Target YtrA, an HTH-type transcriptional repressor from Bacillota: MKLPIRVSEESREPIYHQIESQIKALIVGGQLSPGTSLPSIRALATELGCSVITTRRAYQNLEIKGFIKTAQGKGTFVREVEDTVQKETKHKAAYDAFRKAISQAEQLGCSREEMQMIFQQLMKEGK

Starting minibinder: GKMTEEEFEALLEEAFNSKTEEEYMRIMGIALDDRGPSPENARRFNDYARRFIEAHERGDDFEFERLALEFDRFFEEAVR

Predicted starting complex, target first:
């Protein structure tokens, strides 16, 4: 399968962290269900245009944190994530997404008051 | 080298599944010595291994990733 993730050498984050963060978000967001087969380290490295070493590092971190499991000779698969870990991961991902949006708005010259007004309007549109 | 293609590919898969950067480089060194033995390749490999460990230990992720790309190119060329 092809993962809907992208990496940038222009980013302030290392590439392995970009890979790790995006796969984690797909798992906790429900886009990759438990038991889903992930691309091999070599295949993903080719798709993303990065080193095998970098991709391996991302997969190792995800496995250590309990999001994926490698079965020797059978490939790499998404694991079931405990409810508390899933909730914590979702909260952190949402927090980071808002932090990035706030940072971009600040670069555009938006005041805190303007951001609050925009946020409240966006929340009304979603409900 | 002395390994069959099947043995060489199995060795690379072992490296990809290794748990530490030191183990990864150790296994890749074995693969290099089989397919591209030379004093020059050994010196370049040892330099990469040292620089990877140093970058990893000081947490220099960008240098680590830069070295990783250089190593991949070096390795592919050396075992061709």
């Amino acid at each position: 399968m092809k993962l809907p993730i992208r990496v940038s050498e222009e980013s302030r984050e290392p590439i392995y962290h970009q890979i790790e963060s995006q796969i984690k978000a797909l798992i906790v967001g429900g886009q990759l269900s438990p038991g889903t087969s992930l691309p091999s380290i070599r295949a993903l490295a080719t798709e993303l245009g990065c080193s095998v070493i970098t991709t391996r590092r991302a997969y190792q971190n995800l496995e250590i944190k309990g999001f994926i499991k490698t079965a020797q000779g059978k490939g790499t698969f998404v694991r079931e994530v405990e409810d508390t870990v899933q909730k914590e991961t979702k909260h952190k991902a949402a927090y980071d997404a808002f932090r990035k949006a706030i940072s971009q708005a600040e670069q555009l010259g938006c005041s805190r008051e303007e951001m609050q007004m925009i946020f409240q309007q966006l929340m009304k549109e979603g409900k | 080298g002395k390994m069959t293609e099947e043995e060489f590919e199995a060795l690379l898969e072992e490296a990809f599944n290794s748990k530490t950067e030191e183990e990864y480089m150790r296994i890749m060194g074995i693969a290099l010595d089989d397919r591209g033995p030379s004093p020059e390749n050994a010196r370049r490999f040892n330099d990469y291994a040292r620089r990877f460990i140093e970058a990893h230990e000081r947490g220099d992720d960008f240098e680590f990733e830069r070295l990783a790309l250089e190593f991949d190119r070096f390795f592919e060329e050396a075992v061709r």

All structures and binding outcomes here are model predictions, so experiments could show something different.

## Asp61Asn

Changing the binder's Asp61 to asparagine leaves the modelled interface about the same, and the starting design remains the baseline. Both side chains, on helix 4, rest against the target's Pro14 and Tyr16 and hydrogen-bond to Tyr16. The salt bridge to the target's Arg57 becomes a hydrogen bond, which suggests that a neutral polar partner is enough here.

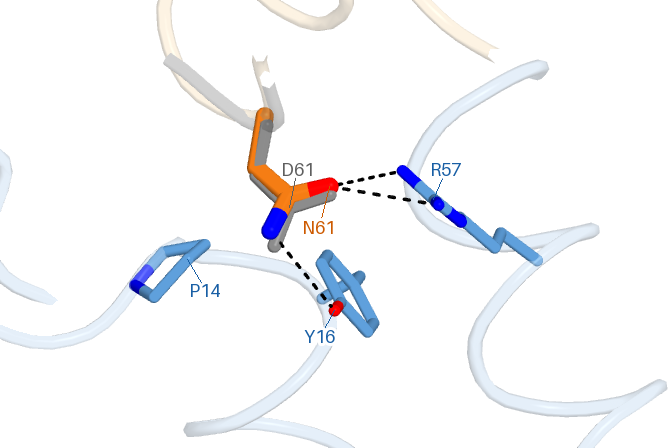
Asp61Asn beside the target's Pro14, Tyr16 and Arg57, with the old side chain in gray, the new one in orange and target residues in blue. Here and below, any dashes link polar atoms that lie close in one sampled model; the text follows the consensus of the predictions, so the two can differ.

## Glu21Leu and Met25Phe

With Glu21Leu and Met25Phe together in binder helix 2, the modelled interface improves, and both mutations enter the baseline. Leu21 gives up a salt bridge to the target's Arg56 and only grazes that residue and Ile53. Phe25 also brushes Ile53, where methionine had no stable contact. Elsewhere, the binder's Glu65, Ala68 and Asp72 lose some interactions. More hydrophobic surroundings may suit the target's Ile53, but the contacts do not clearly explain the gain, and neither mutation can be credited alone.

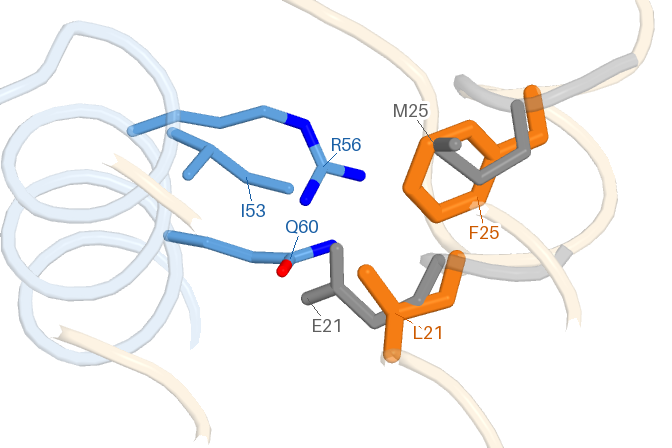
Glu21Leu and Met25Phe with the target's Ile53, Arg56 and Gln60.

## Phe52Trp and Asp72Ala

This variant combines Phe52Trp in binder helix 3 with Asp72Ala in helix 4. The modelled interface deteriorates sharply, and neither is kept. No reliable pose emerges. In the baseline, Phe52 lies against the target's Ile53, while Asp72 touches the target's Ser51 and hydrogen-bonds to the backbone of Val52. Alanine cannot make that bond and tryptophan may be too bulky, so either could be responsible.

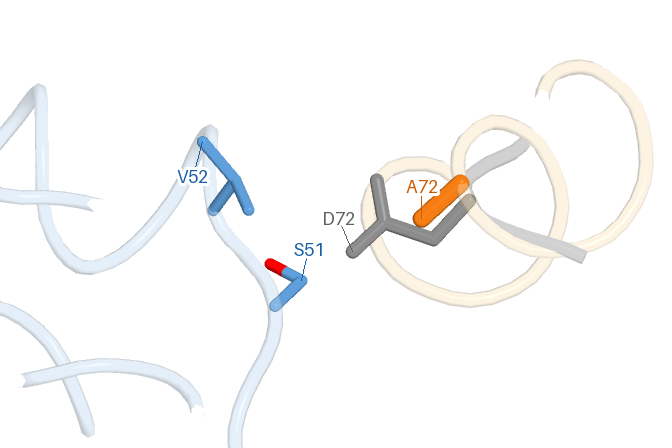
Asp72Ala near the target's Ser51 and Val52, with the variant overlaid on the baseline's pose.

## Phe64Leu

The mutation is Phe64Leu in binder helix 4, and the modelled interface deteriorates, so the baseline stands. The aromatic ring rests on the target's Ile53, whereas leucine makes only a glancing contact with the target's Arg57. In this background, the smaller side chain seems to leave Ile53 less well covered, and no neighbor makes up the difference.

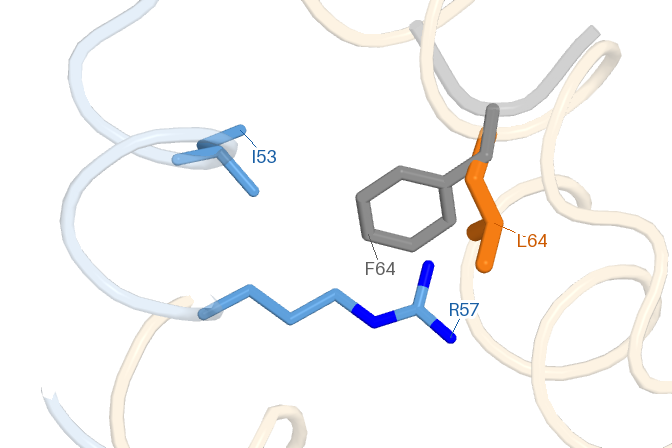
Phe64Leu with the target's Ile53 and Arg57.

## Ser18Thr and Phe64Leu

When Ser18Thr accompanies Phe64Leu, the modelled interface deteriorates, and the pair is set aside. In the loop after binder helix 1, threonine preserves serine's backbone hydrogen bonds to the target's Arg56 and Gln60, as well as its side-chain bond to Arg56. Leu64 again loses the target's Ile53, although the binder's Ala68 regains contact with it. Since Phe64Leu alone has a similar effect, it is the likelier cause.

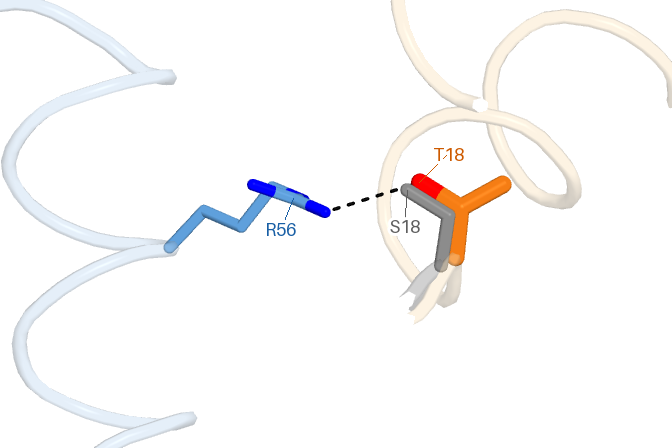
Ser18Thr beside the target's Arg56.

## Glu65Met

Glu65Met, in binder helix 4, makes the modelled interface deteriorate severely and is not carried forward. Glutamate sits against the target's Pro14 and Ile15 and hydrogen-bonds to the backbone of Ile15 and Tyr16. These two residues begin a target helix, where exposed amide groups are natural partners for a carboxylate. Methionine cannot replace those bonds, which probably explains why the binder adopts another pose, with Met65 against the target's Ile41 and Arg56.

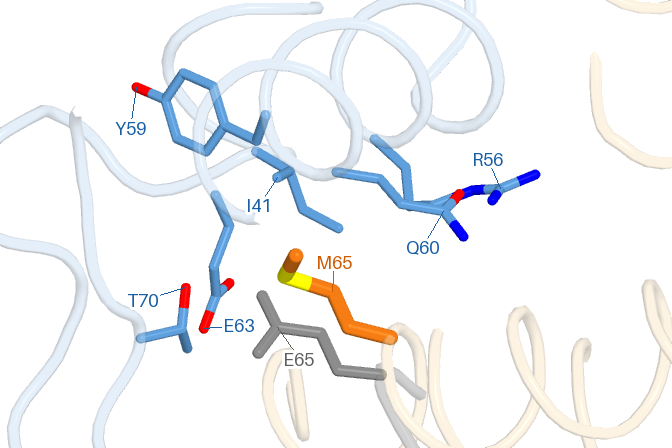
Glu65Met with target residues including Ile41 and Arg56, the baseline binder overlaid on the variant's pose.

## Asp72Gly

With Asp72Gly alone, the modelled interface deteriorates sharply, and the baseline keeps its aspartate. The binder can no longer be placed with confidence. Glycine removes the side chain that touches the target's Ser51 and bonds to the backbone of Val52, at the start of another target helix. That bond looks like an anchor, though glycine may also destabilize binder helix 4.

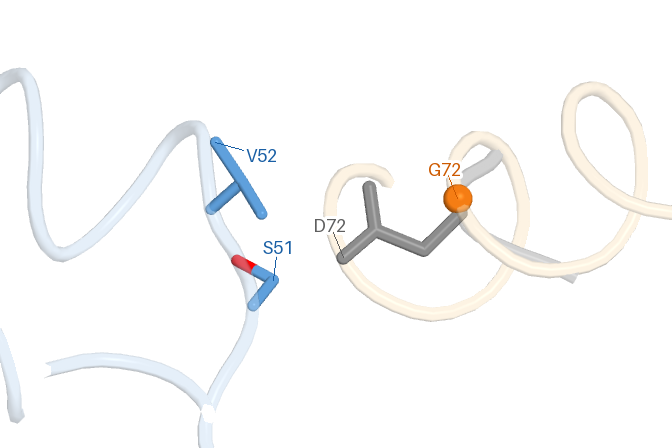
Asp72Gly near the target's Ser51 and Val52, with the variant superimposed on the baseline's pose.

## Phe16Met

Phe16Met in binder helix 1 improves the modelled interface and joins the baseline. Methionine keeps the ring's contacts with the target's Arg42 and Val52, retains the backbone hydrogen bond to Arg56, and also reaches Ile41. A flexible hydrophobic chain may follow this surface more closely than a rigid ring. The gain comes even though the binder's Phe62 loses contact with the target's Pro14.

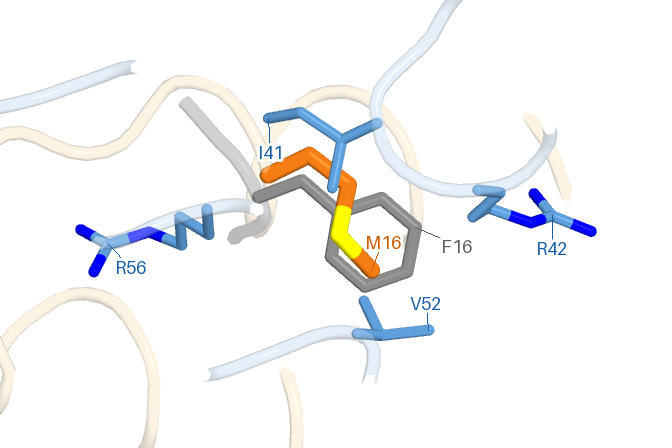
Phe16Met among the target's Ile41, Arg42, Val52 and Arg56.

## Ser18Glu and Asp72Thr

Here Ser18Glu in the binder's loop is paired with Asp72Thr in helix 4. The modelled interface deteriorates, leaving the baseline as it is. The binder shifts to a different pose, in which Glu18 has no lasting contact and Thr72 lies against the target's Lys90. The hydrogen bonds these positions made to the target's Arg56, Gln60 and Val52 are gone. Losing Asp72 is a plausible cause, given Asp72Gly, but Glu18 may contribute.

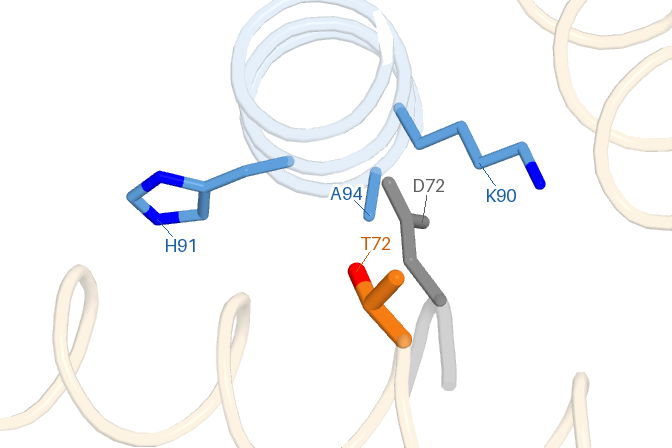
Asp72Thr with the target's Lys90, His91 and Ala94, the baseline binder overlaid on the variant's pose.

## Glu9Asp

After Glu9Asp in binder helix 1, the modelled interface is essentially unchanged, and Glu9 stays. Either acid forms a salt bridge with the target's Arg42. The long, flexible arginine can presumably accommodate a partner that is one methylene shorter.

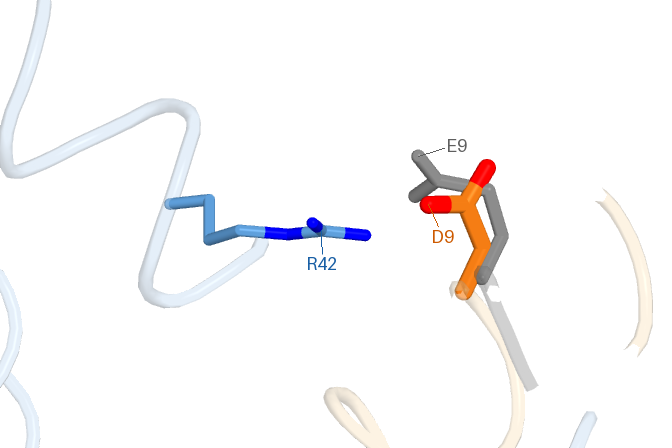
Glu9Asp beside the target's Arg42.

## Phe52Ile

Introducing Phe52Ile into binder helix 3 improves the modelled interface, and this variant becomes the baseline. Isoleucine only skims the target's Ile53, against which phenylalanine was well seated. The gains appear elsewhere: the binder's Leu12 meets the target's Arg42, and the binder's Phe62 settles against the target's Glu13 and Pro14. The benefit may therefore be indirect, with less bulk at position 52 letting the surrounding helices fit better.

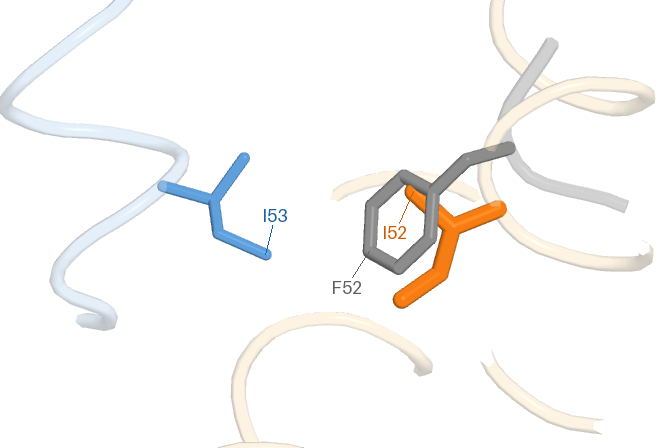
Phe52Ile next to the target's Ile53.

## Asp72Trp

Asp72Trp causes the modelled interface to deteriorate greatly and is dropped. The binder's aspartate fits against the target's Ser51 and Val52 while bonding to the Val52 backbone, but with tryptophan there is no dependable pose. The large indole cannot accept that hydrogen bond and may crowd the site. Since glycine and tryptophan fare alike, the missing carboxylate is the simplest shared explanation.

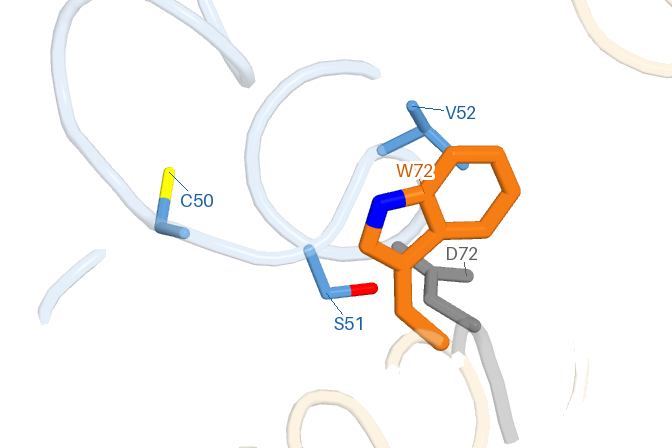
Asp72Trp with the target's Cys50, Ser51 and Val52.

## Ser18Val

The modelled interface holds steady with Ser18Val, so the baseline retains serine. Valine loses the side-chain hydrogen bond to the target's Arg56 but keeps the backbone bonds to Arg56 and Gln60. Nearby, the binder's Ala15 gains a backbone bond to Arg56 as its Thr20 loses one. The loop appears to grip mainly through its main chain, making the serine hydroxyl dispensable.

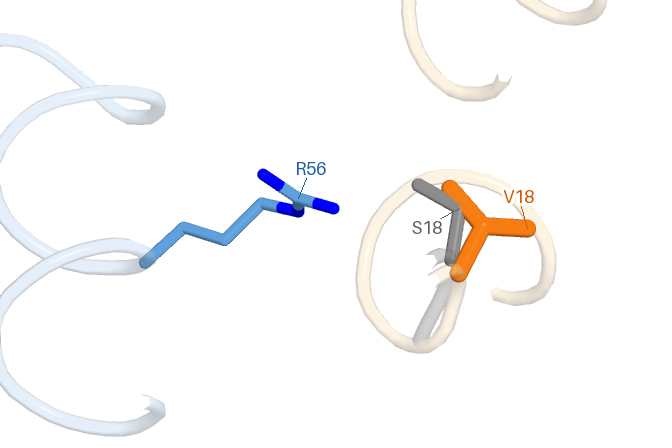
Ser18Val beside the target's Arg56.

## Phe64Leu on the current baseline

Phe64Leu is now made in a binder carrying Met16 and Ile52. The modelled interface improves, and the mutation is adopted. As before, leucine gives up the target's Ile53 and only grazes Arg57. This time, however, the binder's Leu21 and Ile52 close onto Ile53, and its Leu69 reaches the target's Cys50, although its Asp61 loses the hydrogen bond to the target's Tyr16.

The smaller residue seems to help when enough neighbors can take over the packing. Phe52Ile is a plausible reason for the reversal because it also borders the target's Ile53, but no variant separates its influence from that of Phe16Met.

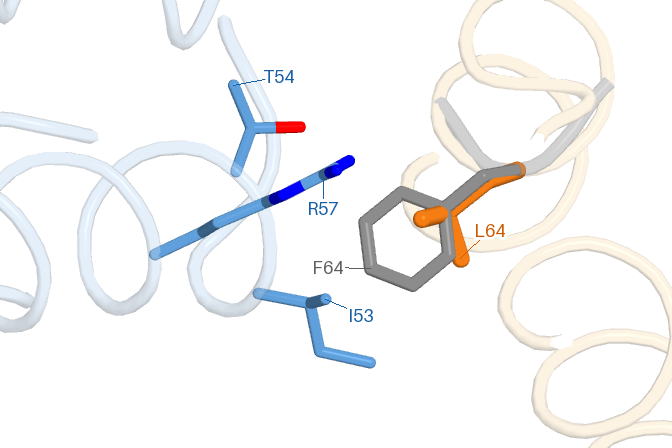
Phe64Leu with the target's Ile53, Thr54 and Arg57.

## Ala68Leu

With Ala68Leu in binder helix 4, the modelled interface deteriorates severely, and alanine is retained. Its methyl group sits directly against the target's Ile53. Leucine instead contacts the target's Arg56 in a different pose, suggesting that the original arrangement has no room for the larger side chain.

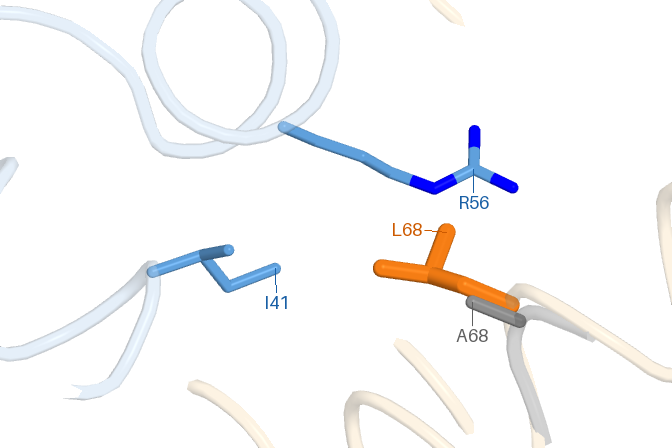
Ala68Leu with the target's Ile41 and Arg56, the baseline binder superimposed on the variant's pose.

## Thr20Glu

Thr20Glu, in the loop before binder helix 2, makes the modelled interface deteriorate sharply and is not kept. The variant has no trustworthy pose. Threonine's only target contact is a backbone hydrogen bond to Arg56, which Ser18Val loses without harm, so the contacts alone do not explain the result. Threonine may help shape the loop or cap helix 2 in a way that glutamate does not.

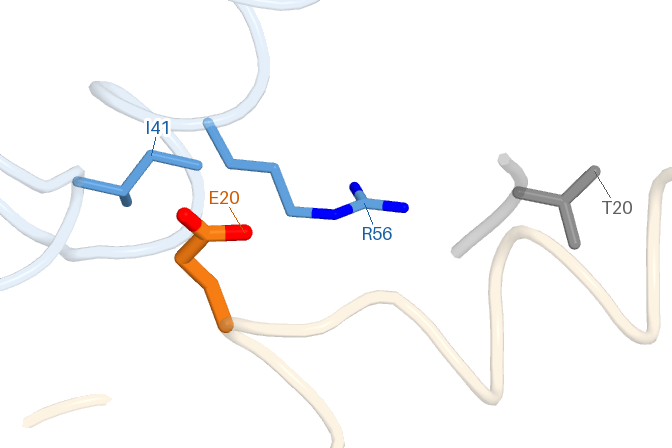
Thr20Glu near the target's Ile41 and Arg56, with the variant overlaid on the baseline's pose.

## The best design and what the predictions favor

The best design carries Phe16Met, Glu21Leu, Met25Phe, Phe52Ile and Phe64Leu. Its modelled interface is confidently predicted and greatly improved over the start.

Final sequence: GKMTEEEFEALLEEAMNSKTLEEYFRIMGIALDDRGPSPENARRFNDYARRIIEAHERGDDFELERLALEFDRFFEEAVR

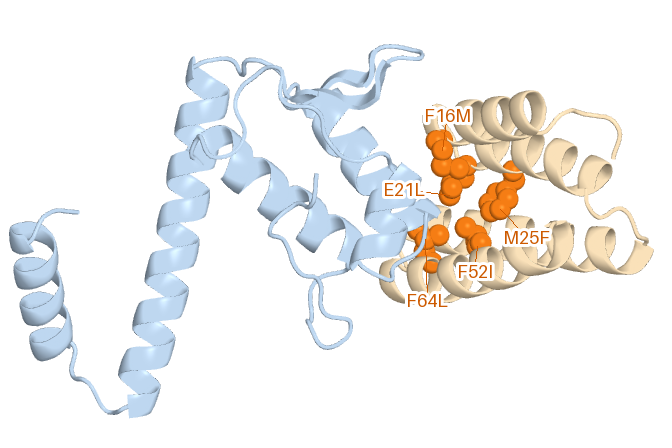
The whole final complex, with the target in pale blue, the binder in pale orange and side chains that differ from the start as orange spheres.

The predictions favor acidic side chains at binder positions 65 and 72, which hydrogen-bond to the backbone where target helices begin: Glu65 at Ile15 and Tyr16, and Asp72 at Val52. Every variant replacing either one does worse. They also favor a fitted hydrophobic surround for the target's Ile53, supplied by the binder's Leu21, Tyr24, Phe25, Ile52 and a small Ala68. Leucine is preferred at position 64 only in the background containing Met16 and Ile52, so these positions are best judged together.

On binder helix 1, flexible Met16 suits the target's Ile41, Arg42 and Val52, and the following loop offers backbone hydrogen bonds to the target's Arg56 and Gln60. There is latitude at binder position 9 for either acid, at 18 for serine or valine, and at 61 for aspartate or asparagine. For predicted binding, the changes to avoid are removing either anchoring carboxylate, adding leucine-sized bulk at position 68 and replacing Thr20 with glutamate.